Designing a Binder for TraW: A Worked Example

Target, type-F conjugative transfer system protein TraW from Rickettsiales: MTILFGLILFYKTPSHAKDFGVEGHLWEIAEEDILEYIEKKLKVVDVEKLKEEMIDKTKKRVEEPEEVSGIGTSSSERIYYYDPSYIVPEDIYDQNGNLLYKAGYKVNPLGKVPLRERLIFVSGNNEYQVRYALKKRKEYGGAAKIILTSGKPLDIQRKEKVWIYFDQQGVLTTKLGVKAVPAIVEQSGLRLEITELGEEEWKK

Binder, starting design: DEIEEFFEEVLDEILDEMYEYRNVFGGLDPDDFYILFGDPLFPDDDDDDDEEALGLEHFIEYVLSILSDVLEEILEELRERSS

Folding the sequences together gives this model.
């Protein structure tokens, strides 16, 4: 718990110890009693064995992220649309001071940039779903991101030689309203079309 | 001081070994992020360096979160053995 505070504050300095120039301020926010406890323990344990254990356990945990909650298995086809439009919260000016967007103006980002790659959401613990996602990515000529809601993305990535992503904390599925996988997201005009797939389609 | 060096060495080793997986946890590229979460000022001024930096930041944050949990587990185990 209190060790977590020290490491959480380390998040605020996006530093890799050697490669990014670690700042000495990391420890100023950590509770000093906790740091003293850790230092005391480091003096009485086999430090090299502790390092090895921490590295090994951390790598294993990184390899299997926490499963996204609230995601079911898609049994029947459901197609719906997501409108990414938003309301500009304040007047926006260009570099010359000219009004670019007025506060309250509705902007659709798909009018400015396309969704270049489809998003394919699958459970990484379901081999039929993973195979389906790989097949669809190939059918799209590689223009798709495979995003897991469960399982081990790095294992699949190493095996298949394809970038495999993970919906950390369900951020993407929550935003898009995806409640069942497999689901495919693609652009349809100024909207995103989301297809939760029927079992007959993906379970072959 | 000693603690800082210890954690820096552990983190450095993990990041060196797993750096190639940084994109797993980066998620969206900048355009995808703009489409889903909106930033009307800078929708498409990103390049490949910005996308890689965002993925690395998220990866580092995730690794640090896991590292913290692992350390707590090991220290609890050590305390229990001393009882």
């Amino acid at each position: 718990m209190t060790i977590l505070f020290g490491l959480i504050l380390f998040y605020k300095t996006p530093s890799h110890a050697k490669d990014f120039g670690v700042e000495g301020h990391l420890w100023e926010i950590a509770e000093e009693d906790i740091l003293e406890y850790i230092e005391k323990k480091l003096k009485v344990v086999d430090v090299e064995k502790l390092k090895e254990e921490m590295i090994d356990k951390t790598k294993k945990r990184v390899e299997e992220p926490e499963e996204v909650s609230g995601i079911g298995t898609s049994s029947s086809e459901r197609i719906y649309y997501y409108d990414p439009s938003y309301i500009v919260p304040e007047d926006i000016y260009d570099q010359n001071g000219n009004l670019l967007y007025k506060a309250g103006y509705k902007v659709n980002p798909l009018g400015k940039v396309p969704l270049r790659e489809r998003l394919i959401f699958v459970s990484g613990n379901n081999e039929y779903q993973v195979r389906y996602a790989l097949k669809k990515r190939k059918e799209y000529g590689g223009a798709a991101k495979i995003i897991l809601t469960s399982g081990k993305p790095l294992d699949i990535q190493r095996k298949e030689k394809v970038w495999i992503y993970f919906d950390q904390q369900g951020v993407l599925t929550t935003k898009l309203g995806v409640k069942a996988v497999p689901a495919i997201v693609e652009q349809s005009g100024l909207r995103l079309e989301i297809t939760e797939l029927g079992e007959e389609e993906w379970k072959k | 001081d000693e603690i800082e060096e210890f954690f820096e060495e552990v983190l450095d080793e993990i990041l060196d070994e797993m750096y190639e997986y940084r994109n797993v946890f980066g998620g969206l590229d900048p355009d995808d992020f703009y489409i889903l979460f909106g930033d009307p000022l800078f929708p498409d001024d990103d390049d490949d360096d910005d996308e890689e930096a965002l993925g690395l930041e998220h990866f580092i944050e995730y690794v640090l979160s896991i590292l913290s949990d692992v350390l707590e587990e090991i220290l609890e185990e050590l305390r229990e053995r001393s009882s």

Every structure and every outcome below was computed by a structure prediction model; nothing was measured in an assay.

1. Binding to the target was assessed for the L15S + F25Y mutant, which was predicted to bind less strongly than the working design, here the starting design. L15, in the binder's helix 1, had no steady target contact, and S15 touched the target's F5. F25, in the loop after that helix, had packed on the target's V62, P65 and Q168, whereas Y25 kept only Q168. The added hydroxyl may suit this largely nonpolar site less well, but the pose also shifted and the edits were not separated. Neither was kept.

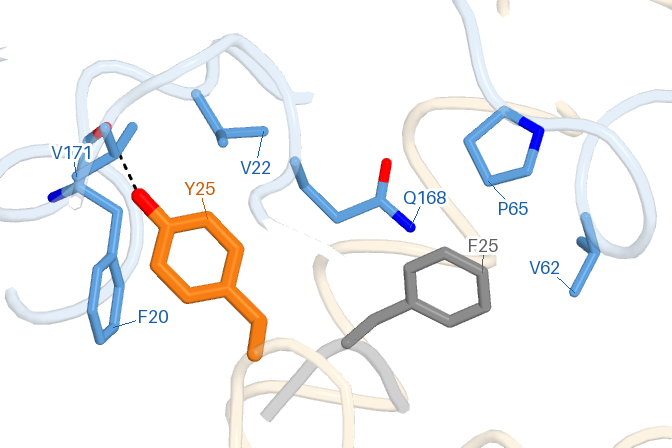
Close-up of F25Y, with the old side chain gray, the new one orange and target residues, including V62, P65 and Q168, blue. The close-ups each come from a single predicted structure, whose polar contacts are dashed; the text counts only contacts that most of the models share.

2. Relative to the working design, L71F + I74L was predicted to bind better, by a clear margin. Both positions are in the binder's helix 3. L71 had packed on the target's M54; F71 kept that contact and added I38. L74 still packed on M54 but gave up L50 and E53, which I74 had touched. The larger aromatic side chain at 71 may account for the predicted gain, though the pair was tested only together. Both edits were carried forward into the working design.

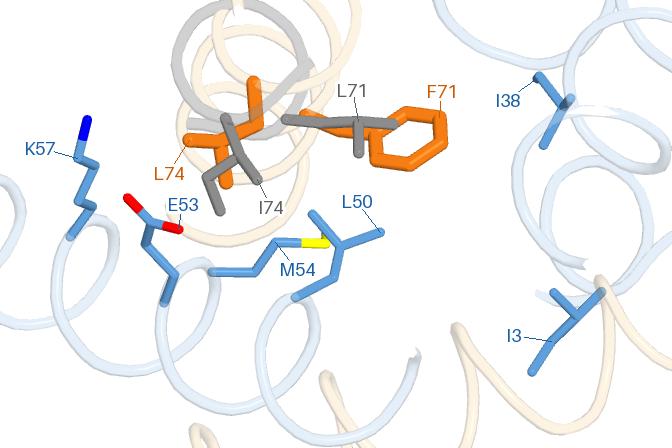
Close-up of L71F and I74L, with target residues I38, L50, E53 and M54 among those drawn.

3. The Y21R + F25L form of the binder was predicted to grip the target far less tightly. Y21, near the end of helix 1, had packed on the target's L154 and Q157. R21 instead formed a salt bridge with E63 while sitting close to R158, which carries the same charge. In the loop, L25 packed on P153 and L154 but lost V62, P65 and Q168. The pose shifted, and V24 lost its backbone hydrogen bond with F166. Loss of aromatic packing is a plausible cause, at either position or both. The working design was unchanged.

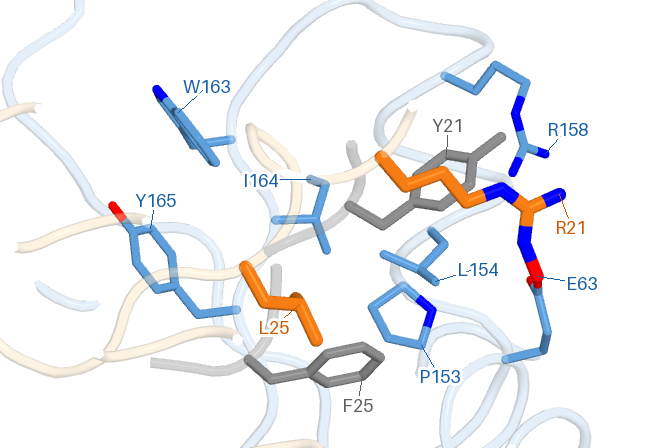
Close-up of Y21R and F25L, with the old binder laid onto the new pose and target residues E63, P153, L154 and R158 among those drawn.

4. The model suggested that Y62W + L74M strongly hindered recognition of the target. Y62, in helix 3, had packed on the target's V62 and Q168; W62 kept these, reached P65 and hydrogen-bonded to Q168. M74 held M54 and added L50 and E53. The local contacts therefore looked richer and do not explain the result. The pose did shift, and F25 lost P65. Neither edit was kept.

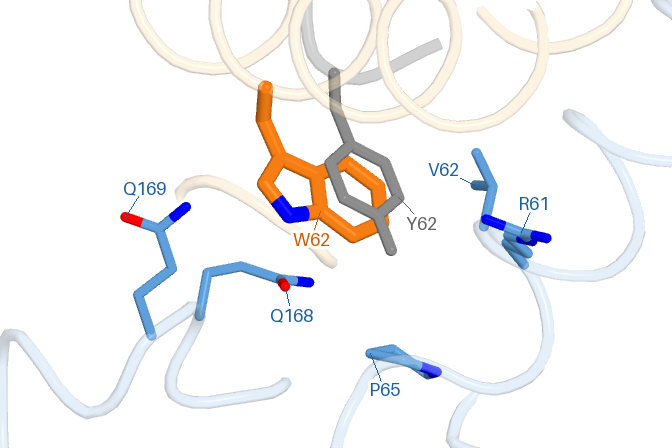
Close-up of Y62W, with target residues V62, P65 and Q168 among those drawn.

5. Adding E9Y + V70Q to the binder should have made binding much weaker, according to the prediction. E9, in helix 1, had formed a salt bridge with the target's K51. Y9 packed on K51 and hydrogen-bonded to it and to E48, while the neighboring E13 took up a salt bridge with K51. In helix 3, V70 had packed on M54, K57, T58 and R61; Q70 kept only M54 and K57. Nearby, F6 lost K51 and F7 lost M54 as the pose shifted. A polar glutamine may suit the packing around M54 less well than valine, but the share of each edit is unknown. The working design stood.

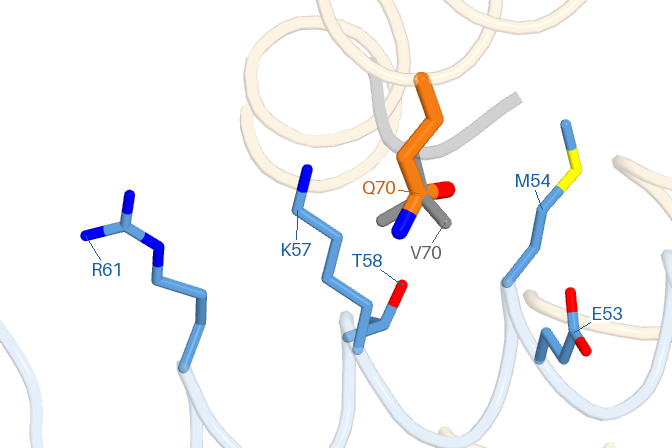
Close-up of V70Q, with target residues M54, K57, T58 and R61 among those drawn.

6. Given M18W + F71Y, the mutant was expected to fall short of the working design in binding the target, by a clear margin. M18, in helix 1, had packed on the target's K59 and V62; W18 made no steady contact. In helix 3, Y71 kept the I38 and M54 contacts of F71 and added I34. The visible loss is thus at position 18, where tryptophan may be too large, although the pose shifted and F25 lost P65. F71 and M18 were retained.

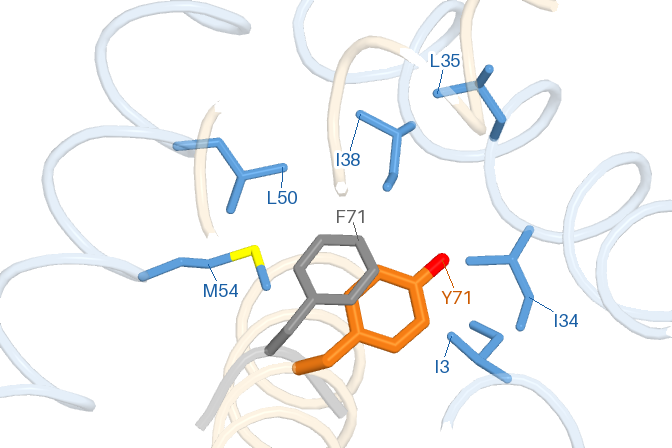
Close-up of F71Y, with target residues I34, I38 and M54 among those drawn.

7. When the Y34D + S65Y mutant was assessed for binding to the target, it was predicted to bind less strongly than the working design. Y34, in helix 2, had packed on the target's P109, K112 and V113; D34 had no steady contact. Y65, in helix 3, gained only slight contact with L4 and Q169, where S65 had none. I35 also lost V113, and L36 lost L176. A small, charged aspartate probably cannot replace tyrosine's packing. Neither edit was kept.

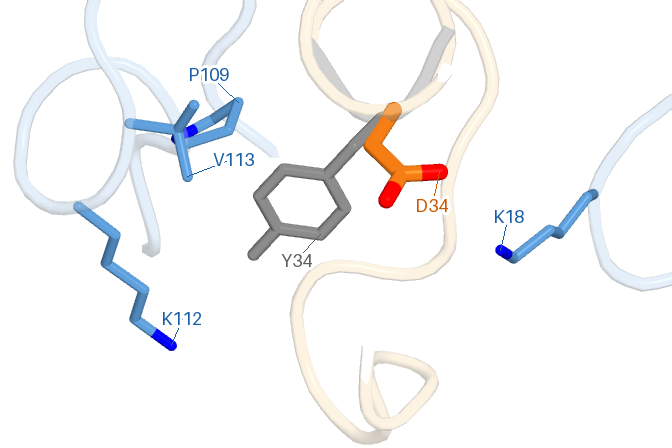
Close-up of Y34D, with target residues P109, K112 and V113 among those drawn.

8. Relative to the working design, L28K + I35L was predicted to bind far worse. L28, in the loop before helix 2, had packed on the target's L172; K28 packed on W163 instead. I35, in helix 2, had packed on L110, V113 and L115, while L35 made only faint contact with P109 and V113. The pose shifted, and Y34 lost P109. Charged lysine is a poor match for L172, but isoleucine and leucine are so alike that the second loss may simply reflect the shift. The working design was unchanged.

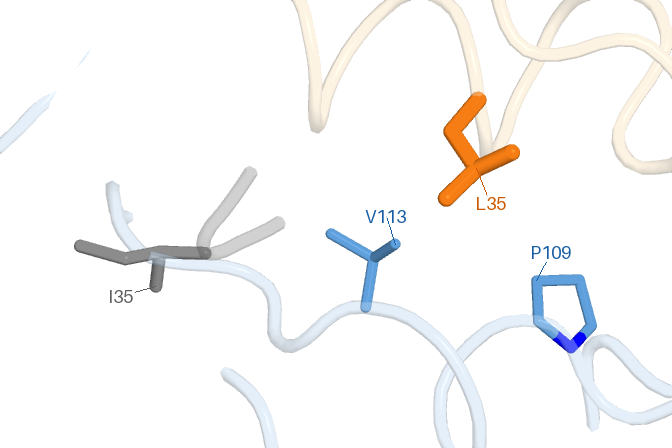
Close-up of I35L, with the old binder laid onto the new pose and target residues P109 and V113 drawn.

9. The E9K + L75P form of the binder was predicted to grip the target much less tightly. E9 had bridged to the target's K51; K9 carries the same charge as K51 and had no steady contact. In helix 3, L75 had packed on I38, and P75 packed on Y37 instead. E13 formed a salt bridge with K51 and E73 one with K57, but the pose shifted. Proline tends to disrupt helices, so either edit could have done harm. Neither was kept.

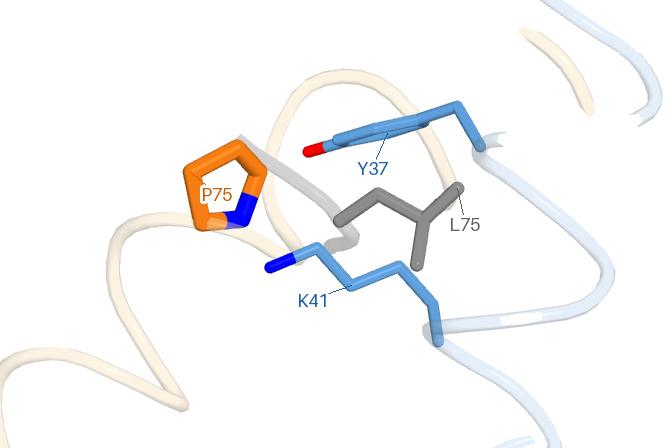
Close-up of L75P, with the old binder laid onto the new pose and target residues Y37 and K41 drawn.

10. The model suggested that I14V + G27I enhanced recognition of the target, by a clear margin. V14, in helix 1, kept the contacts of I14 with the target's I55 and T58 and added K59. G27, in the loop after helix 1, had only grazed K145 and Y165. I27 packed on I147, Y165 and L172, and its backbone hydrogen-bonded to K145. F7 lost M54. The new nonpolar side chain at 27 may explain much of the predicted gain, though the edits were not separated. Both were carried forward, joining F71 and L74 in the working design.

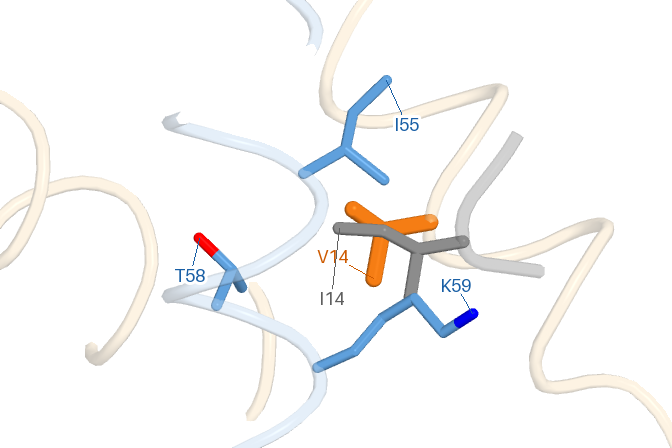
Close-up of I14V, with target residues I55, T58 and K59 drawn.

11. Adding N23P + Y62F to the binder should have made binding much weaker, by prediction. At the end of helix 1, P23 packed on the target's W163 just as N23 had. Y62 had packed on V62 and hydrogen-bonded to the backbone of R61 and V62; F62 packed only on Q168. The pose shifted, and V63 and I66 lost V62. Phenylalanine has no hydroxyl to make those hydrogen bonds, a likely part of the loss. Neither edit was kept.

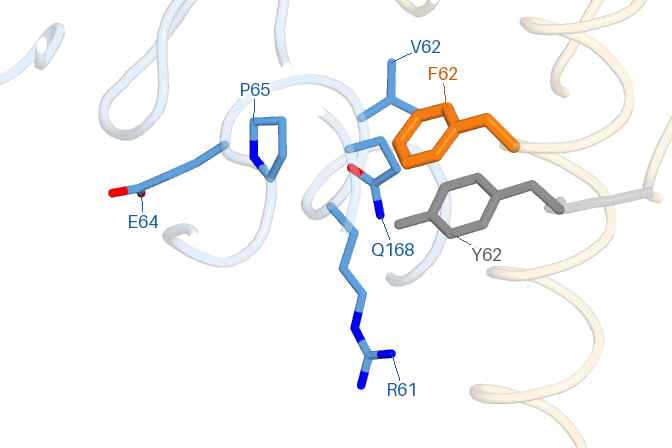
Close-up of Y62F, with target residues R61, V62 and Q168 among those drawn.

12. Given E61R + Y62W, the mutant was expected to fall far short of the working design in binding the target. E61, in helix 3, had only grazed the target's Y11, and R61 of the binder had no steady contact. W62 packed on V62, P65, Q168 and Q169 and hydrogen-bonded to Q168, but the bonds to the backbone of R61 and V62 were gone. Those lost bonds may matter more than the added packing. The working design stood.

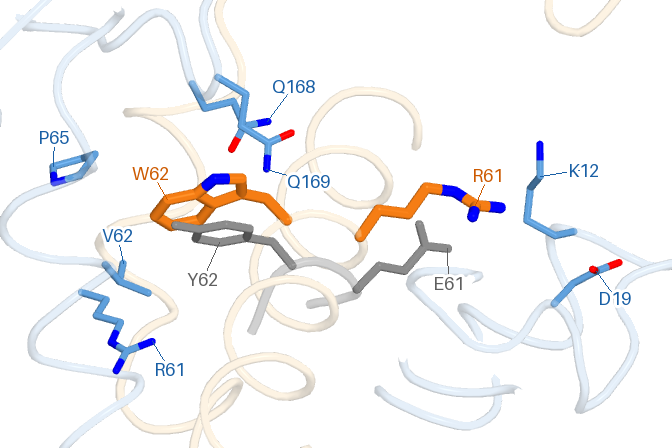
Close-up of E61R and Y62W, with target residues R61, V62, P65, Q168 and Q169 among those drawn.

13. Assessed for binding to the target, the L28A + L67G mutant was predicted to bind far less strongly than the working design. A28, in the loop, lost the target's L172 and only grazed Y165. In helix 3, L67 had packed on M54 and T58; G67 made faint contact with F5 and M54. The pose shifted, and F25 lost P65. Both edits removed nonpolar bulk, which probably left the interface less well filled. Neither was kept.

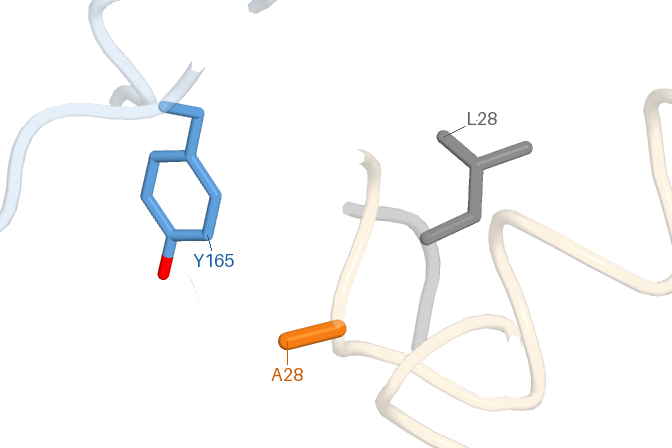
Close-up of L28A, with the old binder laid onto the new pose and target residue Y165 drawn.

14. Relative to the working design, Y21K + E77V was predicted to bind far worse. Y21 had packed on the target's V62, E63, P153 and L154 and hydrogen-bonded to the backbone of V62 and E63. K21 formed a salt bridge with E63 but sat near the like-charged K59. In helix 3, E77 had bridged to K57, despite lying near E53; V77 had no steady contact. N23 gained contacts with Q157, I164 and Y165 as the pose shifted. One new salt bridge probably did not repay the lost tyrosine packing. The working design was unchanged.

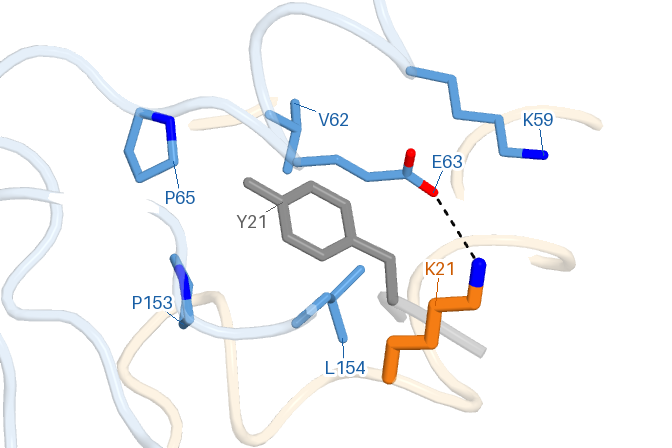
Close-up of Y21K, with target residues K59, V62, E63, P153 and L154 among those drawn.

15. The L41F + V63I form of the binder was predicted to grip the target far less tightly. L41, in the loop after helix 2, had packed on the target's V88, I92 and Y101; F41 had no steady contact. I63, in helix 3, packed on V62 as V63 had. Y62 lost its hydrogen bond to the backbone of V62, while F7 gained M54. The clearest loss is at 41, where phenylalanine may be too bulky. Neither edit was kept.

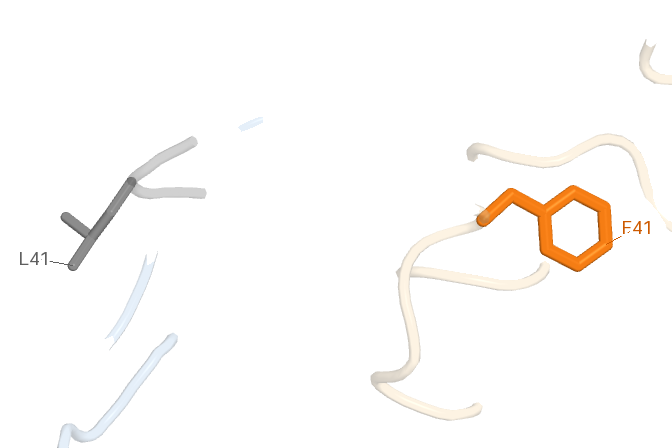
Close-up of L41F, with the old binder laid onto the new pose and no target residue near enough to be drawn.

16. The model suggested that V14T + E20D strongly hindered recognition of the target. Both positions are in helix 1. V14 had packed on the target's I55, T58 and K59; T14 kept only T58. E20 had packed on L154 and R158, with a salt bridge to R158 and a backbone hydrogen bond to Q157; D20 had no steady contact. Aspartate keeps the charge but is shorter, which may have put R158 out of reach. The pose shifted too. The working design stood.

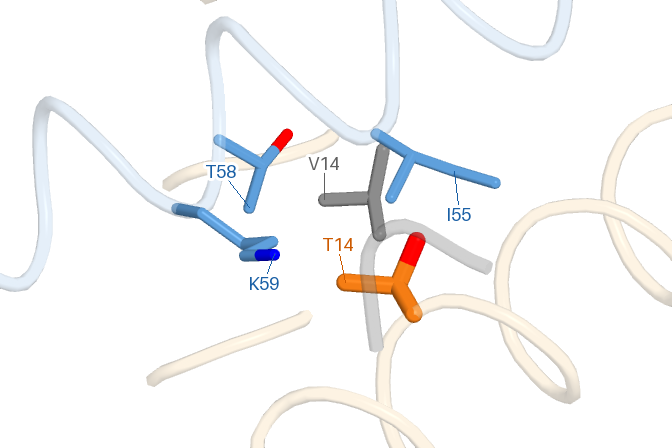
Close-up of V14T, with target residues I55, T58 and K59 drawn.

17. Adding D31I + I35Y to the binder should have made binding much weaker, by prediction. Both positions are in helix 2. D31 had packed on the target's V113 and bridged to R116; I31 packed on L192 instead. Y35 kept L110 and V113, added P109 and hydrogen-bonded to the backbone of V113, but lost P84 and L115. The pose shifted, Y34 lost P109 and K112, and L28 lost L172. Isoleucine cannot form a salt bridge with R116, a probable cost. Neither edit was kept.

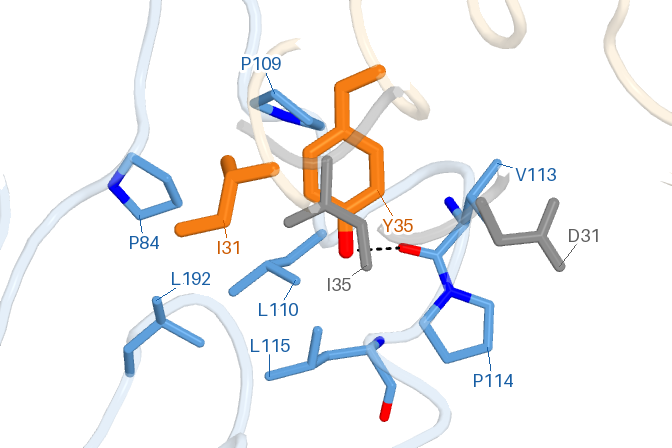
Close-up of D31I and I35Y, with target residues P84, P109, L110, V113, L115 and L192 among those drawn.

18. Given F25N + L75D, the mutant was expected to fall far short of the working design in binding the target. F25 had packed on the target's P65, F166 and Q168; N25 only grazed F166 and Q168. In helix 3, L75 had packed on I38, whereas D75 turned to Y37 and K41, with a hydrogen bond to the first and a salt bridge to the second. The pose shifted, and V63 lost V62. Small, polar asparagine probably fills the site at 25 poorly. Neither edit was kept.

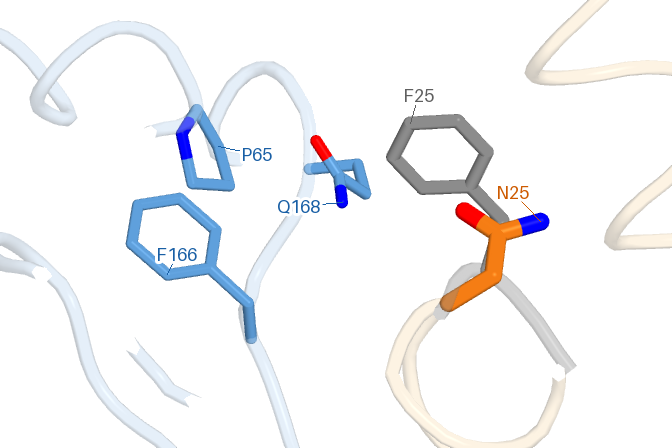
Close-up of F25N, with target residues P65, F166 and Q168 drawn.

The overall best was therefore the starting design carrying L71F, I74L, I14V and G27I, predicted to bind far better than the start.

Binder, final design: DEIEEFFEEVLDEVLDEMYEYRNVFGILDPDDFYILFGDPLFPDDDDDDDEEALGLEHFIEYVLSILSDVFEELLEELRERSS

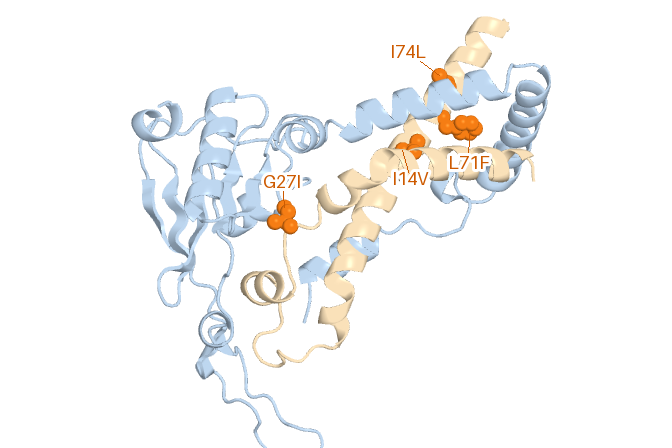
The whole final complex, with the target pale blue, the binder pale orange and the side chains that differ from the start shown as orange spheres.

What this target wants from a binder, as far as the predictions favor anything, is a nonpolar core framed by well-placed charge. In helix 1, position 14 favors a nonpolar side chain against the target's I55 and T58, and valine was part of a predicted gain there. Glutamates at 9 and 20 face K51 and R158. Tyrosine at 21 is favored over lysine or arginine. In the loop, the predictions preferred phenylalanine at 25 to tyrosine, leucine or asparagine, isoleucine at 27 came with a predicted gain, and leucine at 28 meets L172. In helix 2, D31 pairs with R116, while Y34 and I35 pack around V113. In helix 3, the predictions ranked tyrosine at 62 above tryptophan and phenylalanine, and nonpolar side chains at 67, 70, 71, 74 and 75 line the surface around M54 and I38.

The predictions advise against placing polar or charged groups in the nonpolar contacts, reversing charge opposite K51, or trimming leucines at the interface. They also warn that extra local contacts, as with tryptophan at 62, need not mean stronger predicted binding. Because every mutant carried paired edits, each of these lessons about a single position remains tentative.